User: The target is PRTRC system protein C from Cyanobacteriota, possibly just one domain of it: MTSKKKVLISFEGQQHPVDEEIANDDNELRKLLTTYYPDCANADIIRKPGELITVAKRNGSKGVK

The starting nanobody, numbered sequentially: EVQLVESGGGVVQPGGSLRLSCAASGFIDGIDDMYWYRQAAGIERELIASIDEDGIPRYVDSVKGRFTISRDNSENTMYLQMNSLRAEDTGLYYCAAGVGGPSGFGRLYWGQGTLVTVSS

Here is the predicted structure of the unmutated complex.
């Protein structure tokens, strides 16, 4: 694995390059985001054809609701 | 910090060509992929092309065959050759540079944009 392919995801109005293998796996993507943003454990991952992967976290609560 | 400066925008007739440049400075060792986006009036900014550190390009369907992205890592500059321009290509063109950590979650740094107008 001499280079890692990147895909862009949309998170809180910003686009982020993420390793393709991680971005294409809901569990790995949540795990990665939770490292930076602990509230992303319950984030919604929205996948629409022709659009960027979108991640929506729940602010104000740690996703307990 | 990464700073990006675009140039090469202008007014051109349909069927014409323009070549955009994007010069990177600052923390350039951290740049992985580079990108061109465009934004037409009233529309969200959209990705149109990307190029990785190895020079492998990717394009959206609307520009394939007409636009060519390229990159000179020794000059830290990315280019977009735009041929067969159409009125719908009009917009602000932004370059962006992806900087990622070893965990694979990156961020984008943005230029300020260069205007391309295609009108007869």
């Amino acid at each position: 694995m001499t280079s890692k392919k990147k895909v862009l995801i949309s998170f809180e109005g910003q686009q982020h390059p993420v390793d393709e293998e991680i971005a294409n796996d809901d569990n790995e993507l949540r795990k990665l985001l939770t490292t930076y943003y602990p509230d992303c454990a319950n984030a919604d991952i929205i996948r629409k054809p022709g659009e960027l992967i979108t991640v929506a976290k729940r602010n104000g609560s740690k996703g307990v609701k | 910090e990464v700073q990006l400066v675009e140039s090469g925008g202008g007014v051109v007739q349909p069927g014409g060509s323009l070549r955009l440049s994007c010069a990177a400075s600052g923390f350039i060792d951290g740049i992985d992929d580079m990108y061109w986006y465009r934004q037409a009036a009233g529309i969200e900014r959209e990705l149109i092309a990307s190029i990785d550190e190895d020079g492998i390009p990717r394009y959206v369907d609307s520009v394939k065959g007409r636009f060519t992205i390229s990159r000179d890592n020794s000059e830290n500059t990315m280019y977009l050759q735009m041929n067969s321009l159409r009125a719908e290509d009009t917009g602000l063109y932004y370059c962006a540079a992806g900087v990622g950590g070893p965990s694979g979650f990156g961020r984008l740094y943005w230029g300020q944009g260069t205007l391309v107008t295609v009108s007869s």

Advisor: However plausible they seem, the structures and binding effects here are computed, not measured.

User: What does mutating the binder's Gly98 to Ile do?

Advisor: Predicted binding is much weaker, so the starting design remains the parent. Gly98, in CDR3, only grazes target Pro17, and the variant has no reliable pose. A branched side chain may crowd the loop or restrict its backbone.

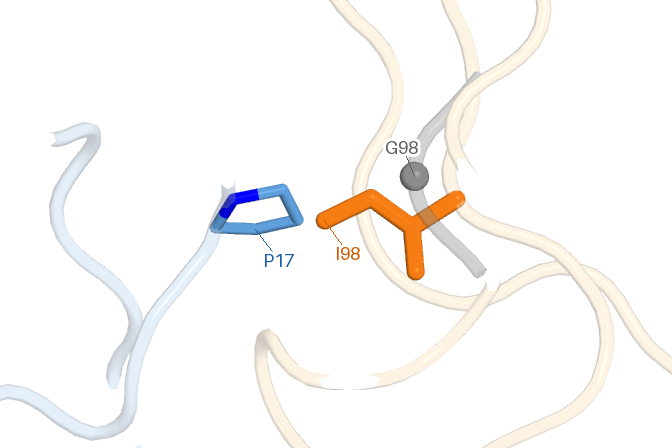
Gly98 to Ile is overlaid on the parent's pose near target Pro17, with the old residue gray, the new orange and the target's blue. In every panel, a dashed line is a polar contact in that particular model; the text counts only contacts that most of the models share.

User: What about Phe105 to Tyr, Arg107 to Asn and Leu108 to Asp?

Advisor: This variant is predicted to bind worse. In the parent's CDR3, Phe105 nestles among target His16, Val18, Leu32, Leu33, Tyr36 and Tyr37, Leu108 rests against target Leu8, Gln15 and Pro17, and Arg107 makes little contact. The new pose is uncertain, but added polarity probably suits these largely hydrophobic surfaces poorly.

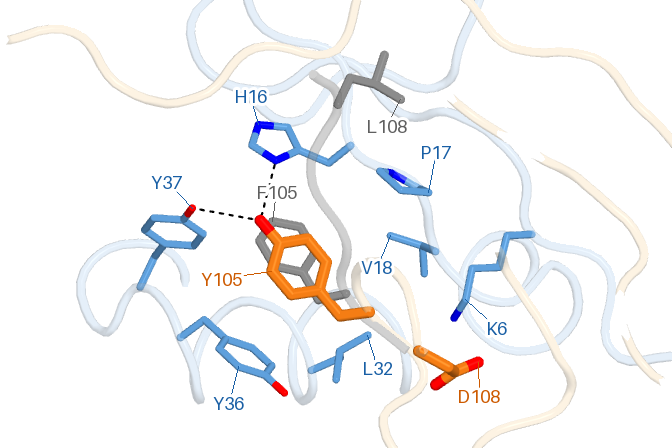
Phe105 to Tyr and Leu108 to Asp, with target residues including Pro17, Val18 and Leu32.

User: And Gly104 to Asn, Phe105 to Asp and Gly106 to Lys?

Advisor: Predicted binding is far weaker, with no dependable pose. The parent's Gly106 backbone hydrogen-bonds to target His16 and Pro17, while Gly104 skims the surface nearby. Replacing the aromatic ring between them with a charge is likely costly, though either glycine mutation could also contribute.

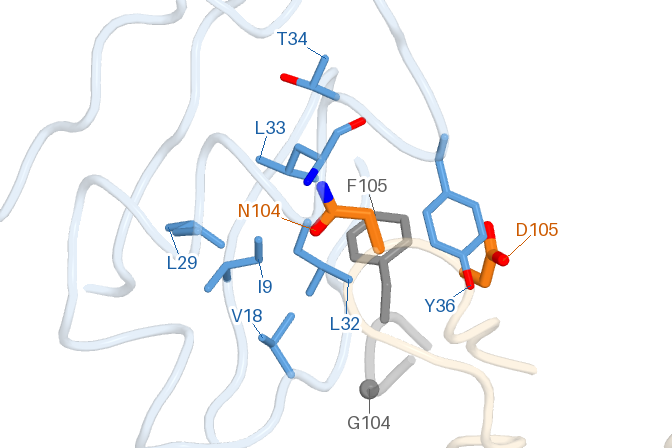
Phe105 to Asp and Gly104 to Asn, overlaid on the parent's pose by target Val18, Leu32 and Leu33.

User: How do Asp32 to Asn, Arg58 to Lys and Arg107 to Lys fare?

Advisor: Together they weaken predicted binding. Asp32 in CDR1 brushes target Lys6, Arg107 brushes target His16 and Pro17, and Arg58 in CDR2 has no lasting contact. The variant cannot be placed reliably, and these sparse contacts do not explain the loss.

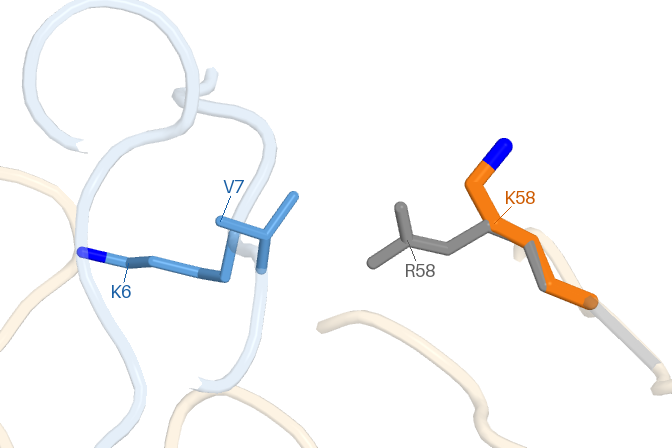
Arg58 to Lys, overlaid on the parent's pose with target Lys6 and Val7.

User: What happens with Gly98 to Tyr, Gly106 to His and Leu108 to His?

Advisor: The variant is predicted to bind much worse. All three parent residues lie by target Pro17, where three rings may be too bulky, although no clear pose emerges to show it.

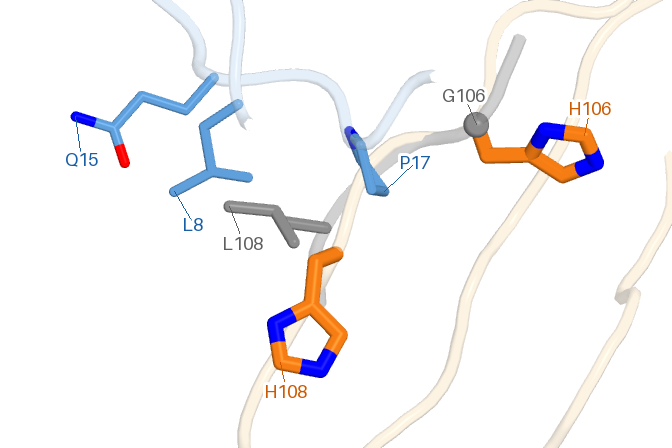
Gly106 to His and Leu108 to His, with target Leu8, Gln15 and Pro17.

User: What about Arg58 to Trp with Ser103 to Val?

Advisor: Predicted binding is weaker. Ser103 in CDR3 lies against target Tyr36 and hydrogen-bonds to it, and valine has no hydroxyl to offer. That may matter, but the pose is uncertain and the mutation at 58 could share the blame.

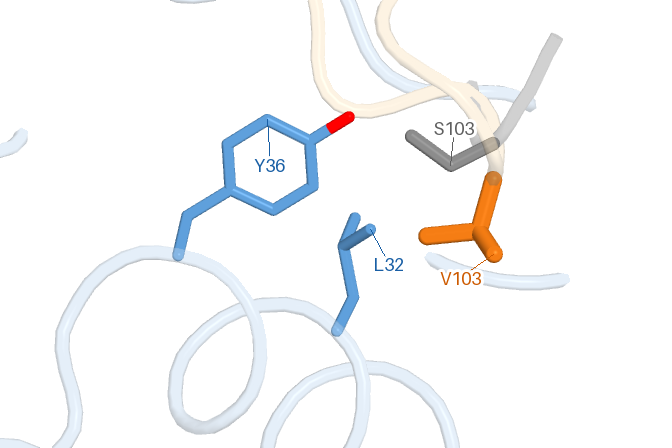
Ser103 to Val, with target Leu32 and Tyr36.

User: And Arg58 to Lys, Gly98 to Thr and Gly104 to Ala?

Advisor: These make predicted binding much weaker and leave the pose unresolved. Both glycines contact the target only lightly, so their value may lie in the loop shape they allow.

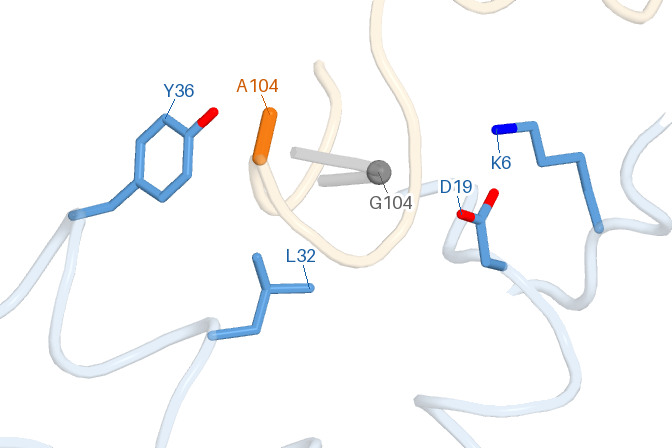
Gly104 to Ala, overlaid on the parent's pose with target Asp19, Leu32 and Tyr36.

User: What does Gly100 to Val do?

Advisor: Predicted binding is much stronger, and this variant becomes the parent. Gly100 in CDR3 has no stable contact, whereas valine presses against target Lys6 and Pro17. Its methyl groups probably suit the proline ring and lysine's hydrocarbon stem, outweighing a lost contact between binder Phe105 and target Val18.

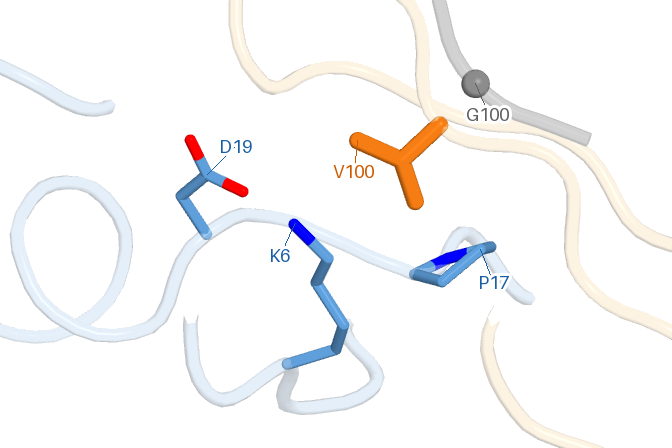
Gly100 to Val, with target Lys6, Pro17 and Asp19.

User: How about Gly104 to Ile and Gly106 to Thr?

Advisor: The variant is predicted to bind far worse. In this parent, Gly104 forms a backbone hydrogen bond with target Asp19, alongside those from Gly106 to target His16 and Pro17. Branched side chains may disrupt this close pairing, though there is no trustworthy pose.

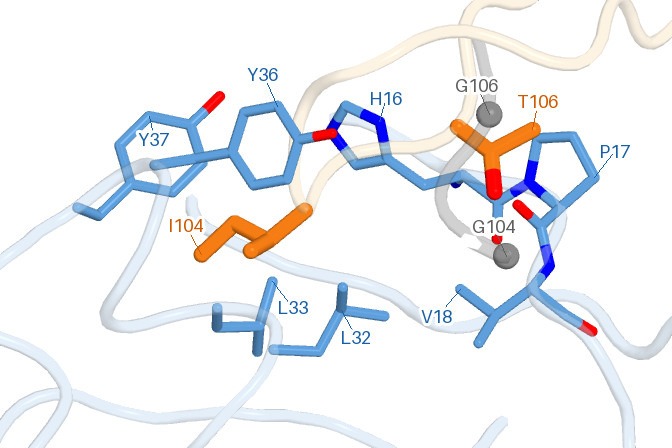
Gly104 to Ile and Gly106 to Thr, overlaid on the parent's pose by target His16, Pro17 and Val18.

User: And Asp33 to Glu with Gly106 to Glu?

Advisor: Predicted binding is much weaker. Asp33 in CDR1 sits against target Lys6, and glutamate preserves its charge. I suspect the loss of glycine more, but the mutations come together and the pose is unclear.

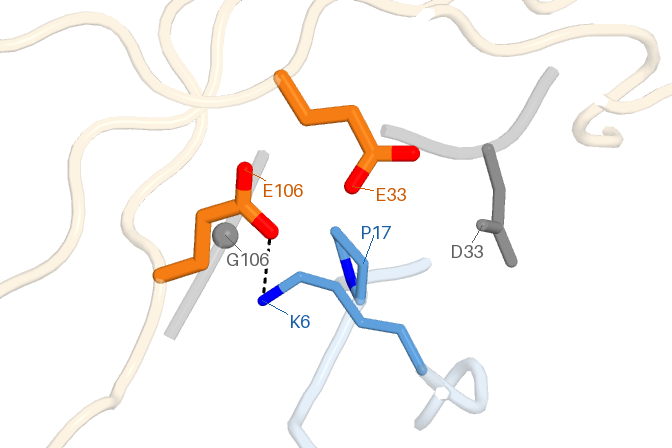
Gly106 to Glu and Asp33 to Glu, with target Lys6 and Pro17.

User: What about Gly98 to Glu, Ser103 to Val and Gly106 to Tyr?

Advisor: Far weaker binding is predicted, without a settled pose. The variant enlarges two glycines beside target Pro17 and removes the serine that bonds to target Tyr36. Any of these could hurt.

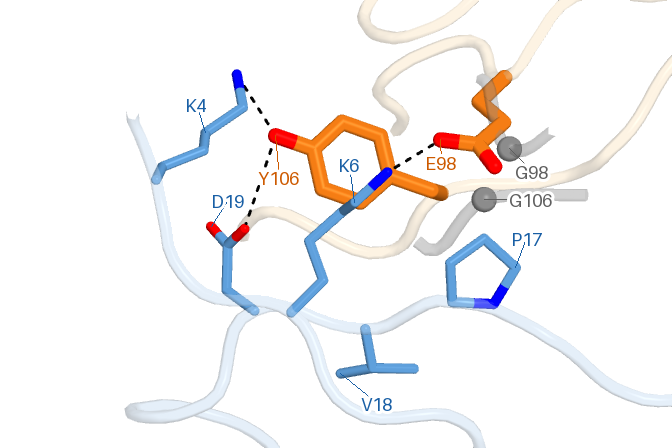
Gly106 to Tyr and Gly98 to Glu, with target residues including Lys6, Pro17 and Asp19.

User: What comes of Val100 to Ala and Gly106 to Pro?

Advisor: This variant is predicted to bind much worse. Alanine loses valine's contacts. Proline keeps the bond to target His16 and touches target Pro17, but loses the backbone bond there, presumably because it has no amide hydrogen.

The pose also shifts. Binder Ser103 gains a hydrogen bond to target Tyr37, and binder Leu108 gains a backbone bond to target Gln15. Meanwhile, binder Asp32 and Tyr35 lose their packing against target Lys6 and Leu8, respectively, and the binder's framework Tyr37 loses its bond to target Gln15.

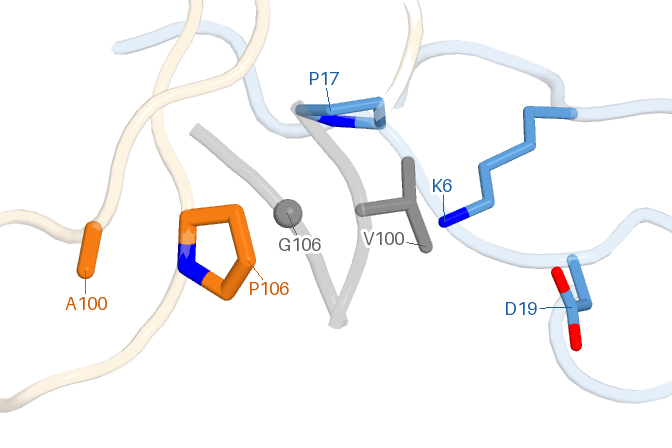
Gly106 to Pro and Val100 to Ala, with target Lys6, Pro17 and Asp19.

User: And Ile56 to Asn with Gly101 to Glu?

Advisor: The variant is predicted to bind better and becomes the parent, with both mutations. Gly101 in CDR3 has no persistent contact, but glutamate lies along target Tyr36 and hydrogen-bonds to it. Position 56 in CDR2 makes no steady contact either way, so Glu101 is the likelier cause, though it is not isolated here.

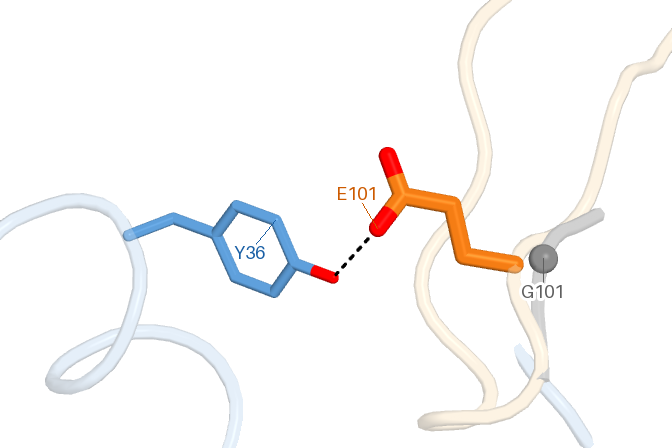
Gly101 to Glu, with target Tyr36.

User: What does Gly106 to Leu do?

Advisor: On its own, it makes predicted binding far weaker. The variant has no reliable pose, but I infer that bonding to target His16 and Pro17 needs a close approach or backbone shape that glycine allows.

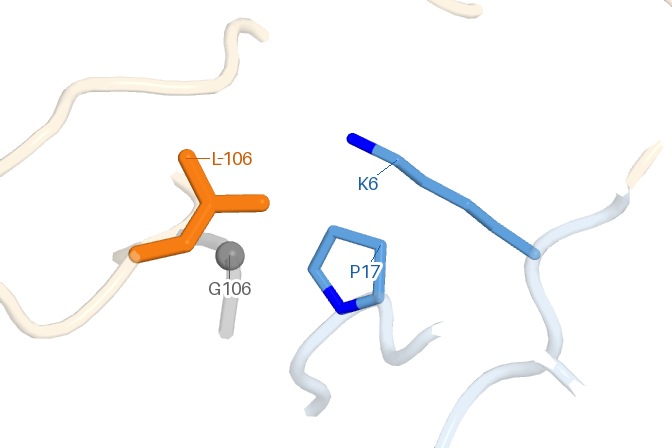
Gly106 to Leu, with target Lys6 and Pro17.

User: And Gly98 to Asn?

Advisor: Predicted binding is much weaker, and the pose is undetermined. Polar asparagine and hydrophobic isoleucine both fare badly at this spot near target Pro17, suggesting a limit of space or backbone geometry.

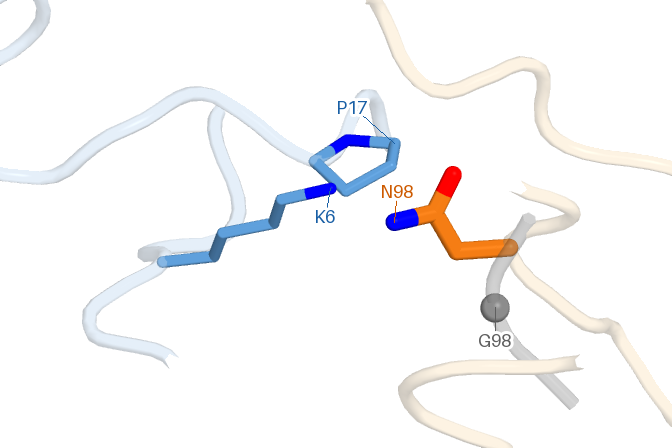
Gly98 to Asn, with target Lys6 and Pro17.

User: How about Asp33 to Glu with Gly106 to Ile?

Advisor: This variant is predicted to bind far worse and cannot be placed with confidence. Disturbing the bonds from Gly106 to target His16 and Pro17 could be enough, so the effect of a longer acid beside target Lys6 remains unknown.

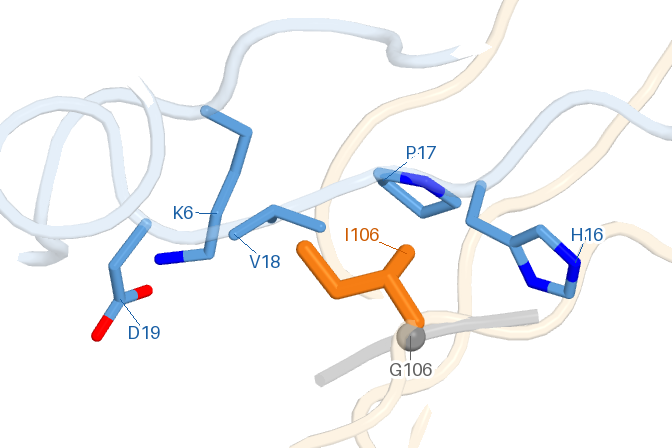
Gly106 to Ile, overlaid on the parent's pose by target His16, Pro17 and Val18.

User: What about Asp29 to Met, Gly30 to Ser and Arg107 to Phe?

Advisor: Predicted binding is stronger, and all three pass into the new parent. Arg107 only skims target His16, Pro17 and Tyr37, whereas phenylalanine settles against target His16 and Tyr36. Binder Phe105 also regains target Val18. Positions 29 and 30 in CDR1 have no stable contact before or after, so aromatic packing is the likeliest explanation, though the effects are not separated.

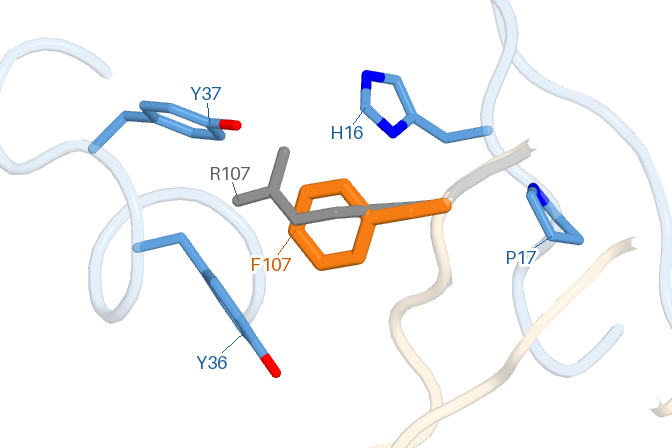
Arg107 to Phe, with target His16, Pro17, Tyr36 and Tyr37.

User: What does Glu101 to Asp do?

Advisor: It weakens predicted binding, so the parent keeps Glu101. Aspartate retains the charge and the hydrogen bond to target Tyr36 but no longer packs against it. Glutamate's extra methylene therefore seems to supply useful contact.

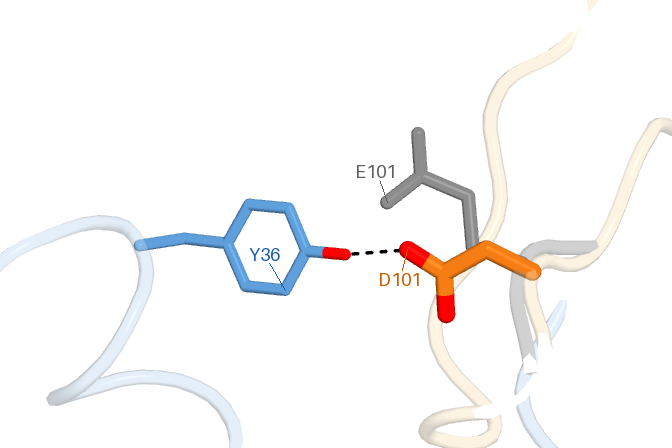
Glu101 to Asp, with target Tyr36.

User: Which design is best overall, and what does this target want?

Advisor: The best carries Asp29 to Met, Gly30 to Ser, Ile56 to Asn, Gly100 to Val, Gly101 to Glu and Arg107 to Phe. It is predicted to bind far better than the start, with a confidently modelled interface.

Its sequence: EVQLVESGGGVVQPGGSLRLSCAASGFIMSIDDMYWYRQAAGIERELIASIDEDGNPRYVDSVKGRFTISRDNSENTMYLQMNSLRAEDTGLYYCAAGVVEPSGFGFLYWGQGTLVTVSS

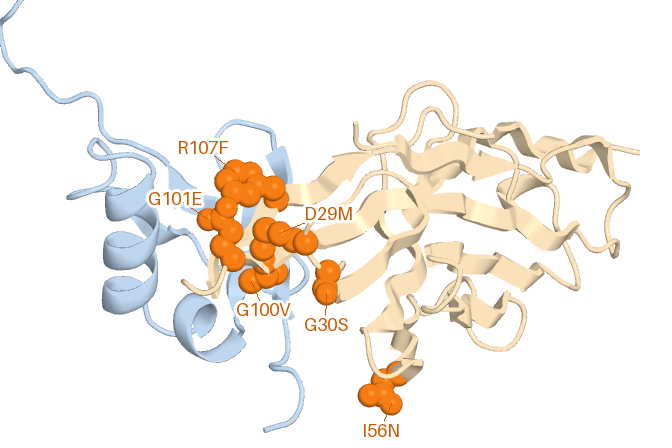
The whole final complex, with the target pale blue, the binder pale orange and side chains that differ from the start as orange spheres.

The predictions favor a CDR3 that pairs its backbone with the target strand from His16 to Asp19. That means keeping Gly106 and nearby Gly98, and probably Gly104, which is only mutated alongside other residues.

Around this pairing they favor hydrophobic side chains: Val100 against target Lys6 and Pro17, Phe105 between the strand and the helix bearing target Leu32, Leu33 and Tyr36, Phe107 against target His16 and Tyr36, and Leu108 over target Leu8 and Pro17. Target Tyr36 also takes hydrogen bonds from binder Ser103 and Glu101, the latter long enough to pack against it too.

Outside CDR3, binder Asp32 and Asp33 meet target Lys6, binder Tyr35 covers target Leu8, binder Tyr37 bonds to target Gln15, and binder Glu53 and Asp54 contact target Ser3, though no variant isolates their worth.

The predictions argue most clearly against replacing Gly98 or Gly106, and also against shortening Glu101. More tentatively, they disfavor polar or charged replacements for Phe105 and Leu108.